# Editing a minibinder against prefoldin subunit alpha

The target is prefoldin subunit alpha from Methanococcus vannielii.

Target sequence: MNEELQNQFMALDVYNQQVQKLQEELSNIDLMIMELVRAIESMESLKTSGEIMLPLGAGSFVKADVKNPEKIILSVGVDVLLEKDVEEVILDFKNSLDELEKTKELITTQIQKTSKEVTRIRGELEKRAAAIEKQSQTKRGHSGSN

Starting binder sequence: MTREEFRARLARLSNPELGEELLRIVERYFDSGDPVAVLRELRRFLRKYPPDRRMRRAMMLRFALENGFDLADPRIQEIYDSV

Computed backbone of the complex, before any changes:
């Protein structure tokens, strides 16, 4: 196997790993979007109703009144909590949704580009495999004697 | 990619304050010619904000893709995995 053929096999493996990683990140981004959408919907509901159902476990709930529905407590890391206006948090989360949607577009485009390159490299490897087979059919015409 | 192409991409960001900081980081890349150094600075910036690691990873991935960084480069992979 010559050096260029080895380089093509290595490139194919690298590109396949890249596609797999990008698909995993796309799935993670979809989960983040779903979480943000649900959080926004819940906060929007608080503006019209201060009553919620608190889960107690085992499929049981109790109704509760939200004391300050205009304020949301956010964790900002290292066990630090901040209280922010609900409208400000909703806006921040909507901005995060916009960023994630743009990231999804870029990931999808990159997956398409990388998959096209994989197809090209695989086609070149198939042509080389066919050439090696023709050499074998001429009974030890294999280039490995070099 | 040219400096003007980078500037045009950054101007499409919806958050102007974030855009200015990212522009400064990208301009360091053009001056140094070291994409690994730029991503290390971006990692440092993102660790201060936002607070969610998943969001930091998504933002770094978007930045790398928008600016044509080679995601197959092991040094870039290490920075991404550690953000």

All structures and binding outcomes described here are computed predictions, not measurements.

1. How do Leu65Val, Ala72Leu and Gln77Glu affect the starting binder, the first parent? Result: Predicted binding is about the same, and the parent stays. The shorter Val65 keeps target Leu106 and Gln110 but loses Ile107, while Leu72 rests against target Gln17 and Gln18. Glu77 turns a hydrogen bond with target Lys21 into a salt bridge. These gains and losses may cancel.

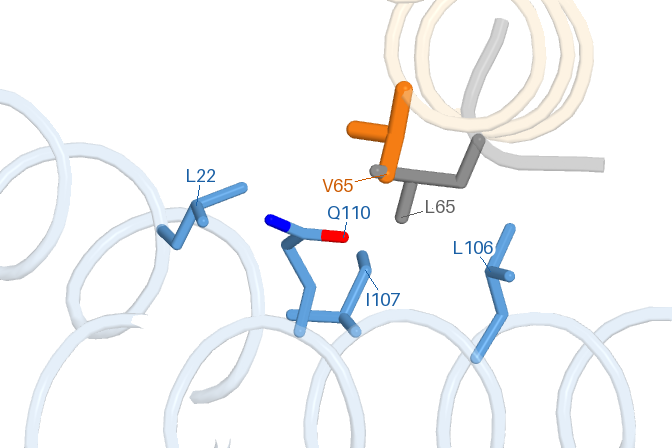
Leu65Val beside target Leu106, Ile107 and Gln110, with the old side chain gray, the new one orange and target residues blue. Here and below, any dashes link polar atoms that lie close in one sampled model; the text counts only contacts that most of the models share.

2. What follows from Arg54His, Arg62His and Asp81Tyr? Result: Predicted affinity decreases, so the edits are dropped. Both histidines still pack against the target, but the salt bridges from binder Arg54 to target Glu35 and from binder Arg62 to target Glu99 disappear. Histidine is shorter and mostly uncharged, which probably suits these acidic partners less well. Binder position 81 only grazes target Lys21 in either form.

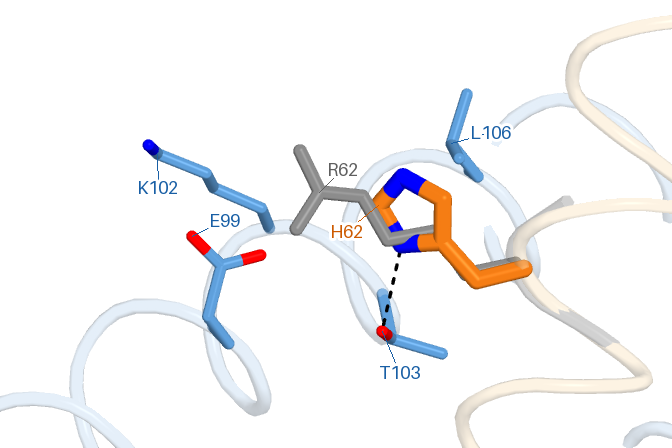
Arg62His with target Glu99, Lys102, Thr103 and Leu106.

3. How does a design with Phe6His, Ala58Val and Arg62Lys compare? Result: It scores above the parent and replaces it. Where Ala58 meets only target Ile29, Val58 also reaches Met32, Leu100 and Thr103. Lys62 retains the salt bridge to target Glu99 and avoids the positive Lys102, though it packs less widely. Binder position 6 has no lasting target contact. Fuller hydrophobic packing may help, but no single edit can be credited.

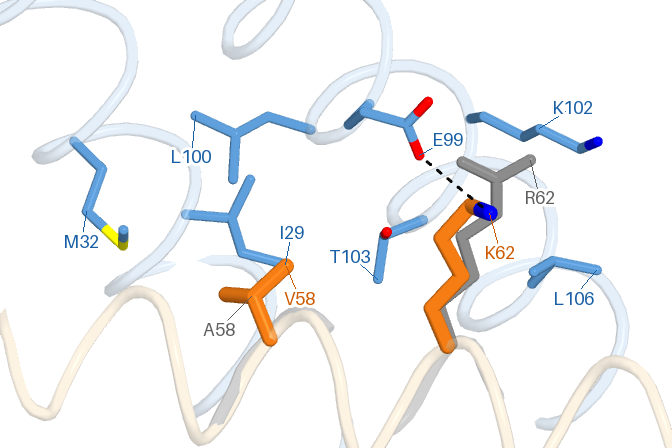
Arg62Lys and Ala58Val with target Ile29, Met32, Glu99, Leu100 and Thr103.

4. What happens with Val58Ser, Lys62Ser and Leu65Val? Result: Predicted binding is far weaker, and the parent is kept. No reliable bound arrangement emerges, so only the old contacts offer clues. Small, polar serines would be unlikely to replace Val58's packing around target Ile29 and Leu100, and cannot form Lys62's salt bridge to target Glu99. Since design 1 tolerates Leu65Val, suspicion falls on the serines or the combination.

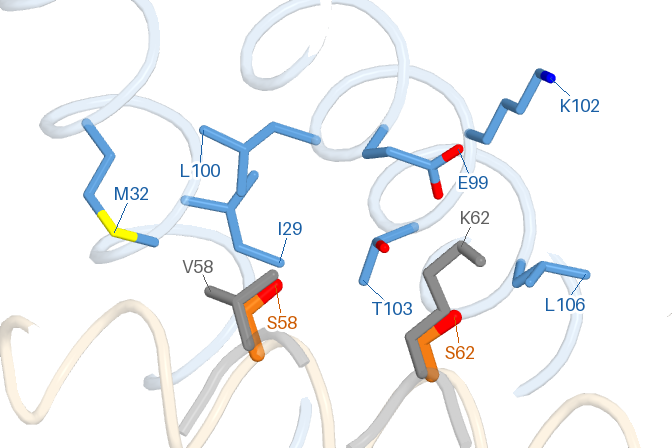
Val58Ser and Lys62Ser with target Ile29, Met32, Glu99, Leu100 and Thr103.

5. Where do Val58Leu, Leu65Asp and Gln77Tyr leave the design? Result: It scores far below the parent and is set aside. The binder cannot be placed on the target with confidence. In the parent, Leu65 lies against target Leu106 and Ile107, where burying a charged aspartate would probably be costly. The other edits may also disturb Val58's packing and Gln77's hydrogen bond to target Lys21.

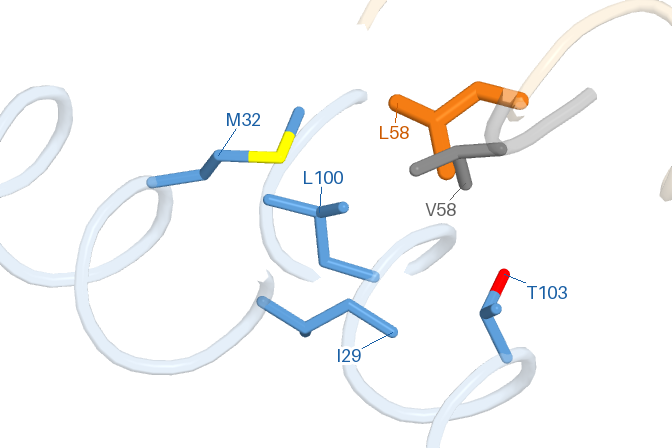
Val58Leu with target Ile29, Met32, Leu100 and Thr103.

6. What is the effect of Pro51Tyr, Arg57Lys and Val58Leu? Result: Predicted affinity decreases, leaving the parent in place. Tyr51 gives up proline's contact with target Val76, although binder Pro50 takes it over. Lys57 keeps the positive charge but loses the salt bridge to target Glu25, perhaps for lack of reach. Leu58 holds target Ile29 and Met32 but trades Leu100 and Thr103 for Glu25. Any of these losses could matter.

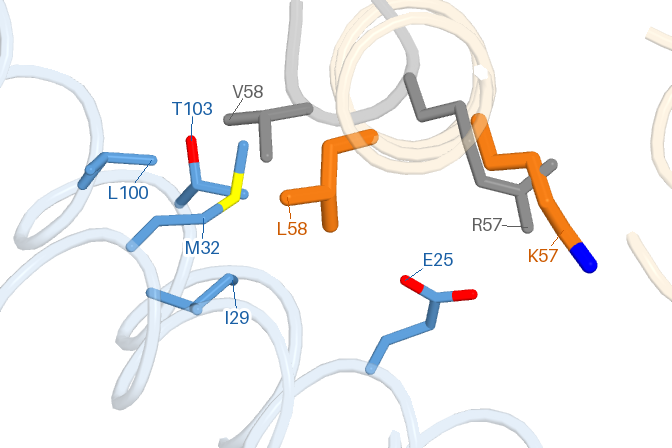
Val58Leu and Arg57Lys with target Glu25, Ile29, Met32, Leu100 and Thr103.

7. Do His6Leu, Val58Ala and Tyr80Phe alter the prediction? Result: The design scores about level with the parent, which stays. Ala58 loses most of valine's packing, and Phe80, lacking the hydroxyl, loses both the hydrogen bond and the packing with target Glu25. Leu6 makes no steady contact. A new salt bridge from binder Glu5 to target Lys102 may compensate in part, but the contacts do not fully explain the tie.

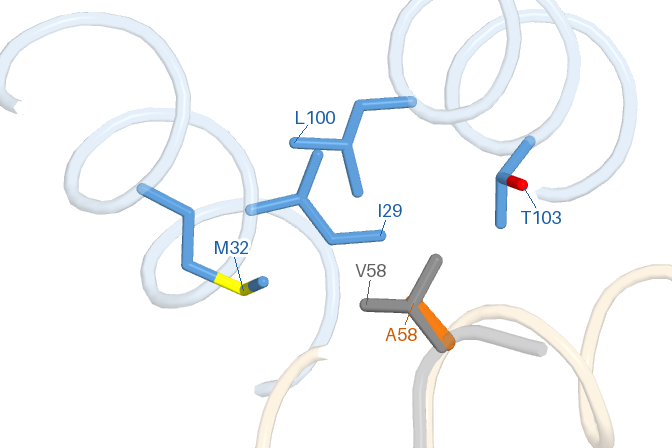
Val58Ala with target Ile29, Met32, Leu100 and Thr103.

8. What comes of Arg24Glu, Val58Ala and Lys62Arg? Result: Predicted binding is stronger, and this design becomes the parent. Arg62 engages target Glu99 through both a salt bridge and a hydrogen bond to its backbone, and lies along target Lys102, Thr103 and Leu106 despite the lysine's like charge. Ala58 touches only target Ile29, while binder Met55 regains target Leu100. Positions 58 and 62 are now as they began, so the advance over the starting binder rests on Phe6His and Arg24Glu. Neither makes steady target contact, which suggests an indirect effect.

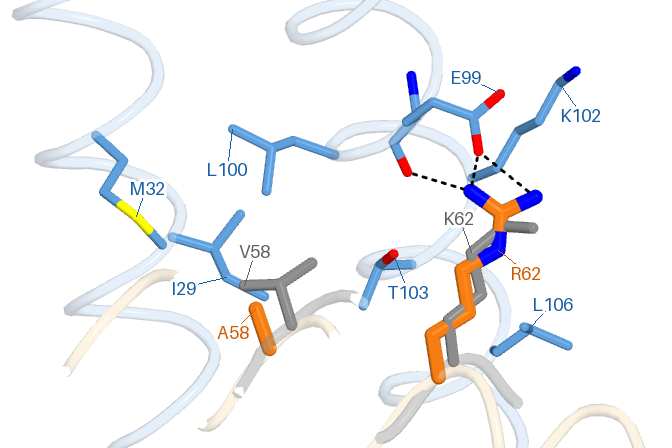
Lys62Arg and Val58Ala with target Ile29, Glu99, Lys102, Thr103 and Leu106.

9. How does the binder fare with Ser14Lys, Glu41Asp and Tyr80Leu? Result: It scores below the parent, and the edits are discarded. Lys14 converts a hydrogen bond with target Asp92 into a salt bridge, and Asp41 stays out of contact. However, Leu80 loses tyrosine's hold on target Glu25, the binder shifts, and its Lys48 loses a backbone hydrogen bond with target Val78. These losses plausibly outweigh the new charge pair.

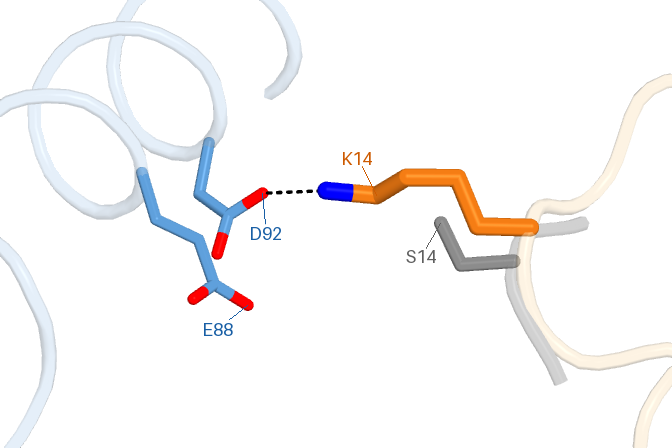
Ser14Lys with target Glu88 and Asp92, the old binder overlaid on the new pose.

10. What do Leu65Asn, Leu71Gln and Gln77Tyr do? Result: Predicted affinity decreases sharply, so the parent remains. There is no dependable model of the complex. Polar amides replace two leucines that cover target Leu106, Ile107, Gln110 and Gln18, probably removing useful hydrophobic packing. This echoes design 5, but both designs also carry Gln77Tyr, so a polar residue at binder position 65 cannot take sole blame.

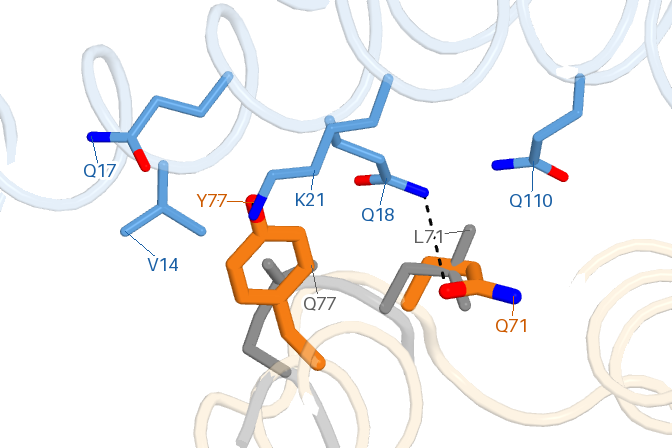
Gln77Tyr and Leu71Gln with target Gln18, Lys21 and Gln110, the old binder overlaid on the new pose.

11. How does the prediction respond to Arg9Tyr, Lys48Thr and Arg54Leu? Result: Predicted binding is much weaker, and none of the edits is kept. Tyr9 still hydrogen-bonds to target Glu99, and Leu54 still rests on target Asn28 and Met32, but their salt bridges to target Glu99 and Glu35 are gone. Thr48 loses the backbone bond with target Val78. Removing positive charge opposite these glutamates is a likely part of the cost.

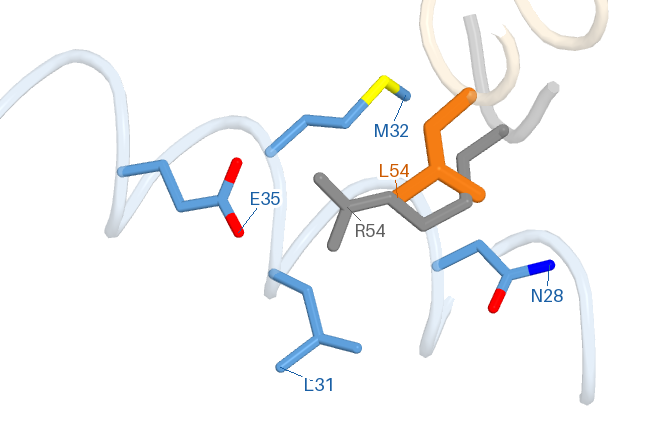
Arg54Leu with target Asn28, Leu31, Met32 and Glu35.

12. Where does a design with Ser14Phe, Asp52Trp and Gln77Trp stand? Result: It scores below the parent, which is retained. Trp52 removes a negative charge near target Glu35 and lies against Met32 and Leu36, while Trp77 covers target Lys21 and Leu22. Yet hydrogen bonds to target Asp92, Lys21 and Val78 vanish, as does binder Arg57's salt bridge with target Glu25. The added packing apparently does not repay the lost polar contacts.

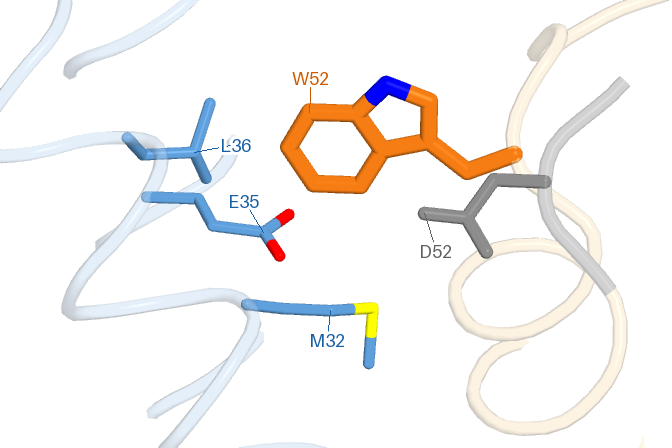
Asp52Trp with target Met32, Glu35 and Leu36.

13. What is the outcome of Pro51Gln, Leu61Trp and Arg62Lys? Result: Predicted affinity decreases, and the parent carries on. The binder shifts, with Gln51 losing most of proline's contact with target Val76 and Gly77. Trp61 no longer meets target Ile107, perhaps because its ring fits poorly there. Lys62 keeps the salt bridge to target Glu99 but not the backbone bond; given design 3, lysine itself seems workable here.

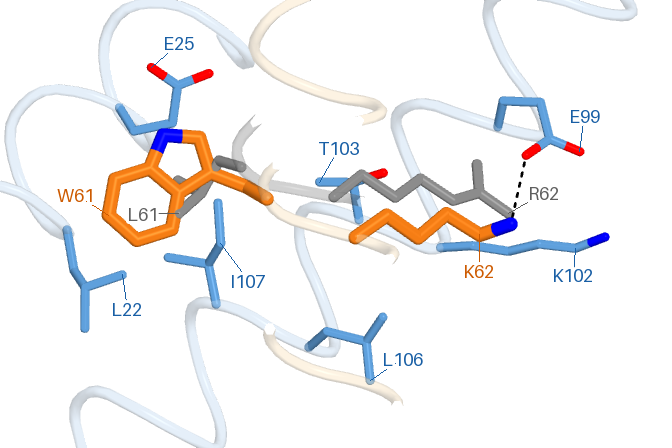
Arg62Lys and Leu61Trp with target Leu22, Glu25, Glu99, Thr103 and Ile107.

14. How do Leu18Ile, Val38Ala and Glu78Ala affect the design? Result: Predicted binding is slightly stronger, and the edits are carried forward. Ile18 only brushes target Val76, as leucine does, and binder positions 38 and 78 have no lasting target contact before or after. A backbone hydrogen bond appears between binder Tyr49 and target Gly77. The edits may subtly adjust the fold, but their own contacts do not explain the gain.

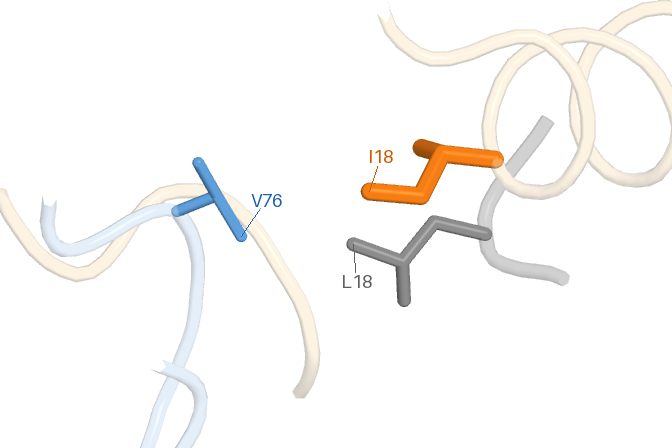
Leu18Ile beside target Val76.

Design 14 is the best overall, scoring far above the starting binder with a confidently predicted interface. It carries Phe6His, Leu18Ile, Arg24Glu, Val38Ala and Glu78Ala.

Final binder sequence: MTREEHRARLARLSNPEIGEELLEIVERYFDSGDPVAALRELRRFLRKYPPDRRMRRAMMLRFALENGFDLADPRIQAIYDSV

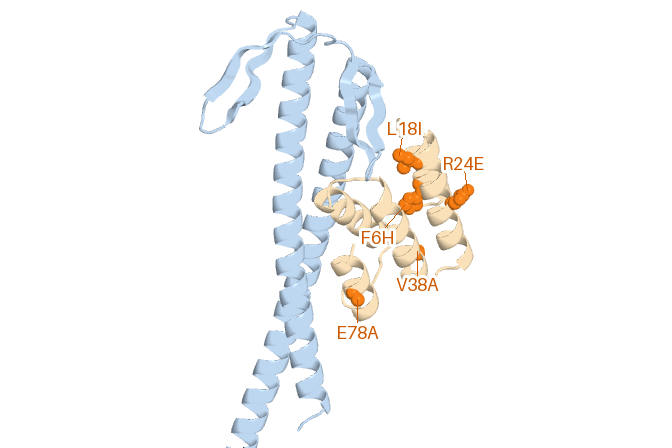
The final complex, with the target pale blue, the binder pale orange and side chains that differ from the start as orange spheres.

The predictions favor preserving the binder's fourth helix as the center of the interface. There, arginines at 54, 57 and 62 pair with target Glu35, Glu25 and Glu99. Hydrophobic binder residues Met55, Leu61 and Leu65 cover target Met32, Leu100, Leu22, Leu106 and Ile107, and a small nonpolar alanine or valine at 58 meets target Ile29.

Around that helix, the favored binder keeps Arg9 on target Glu99, Tyr80 on target Glu25, Ser14 on target Asp92 and Leu71 on target Gln18 and Gln110. Its Pro51 and the backbones of its Lys48 and Tyr49 hold the target stretch from Ser75 to Val78.

Because the edits come in groups, individual preferences remain inferences. Still, the predictions disfavor removing the arginine salt bridges, putting polar side chains at binder positions 58, 65 or 71, and adding bulk at the expense of existing contacts. All the retained edits lie outside the main contact surface.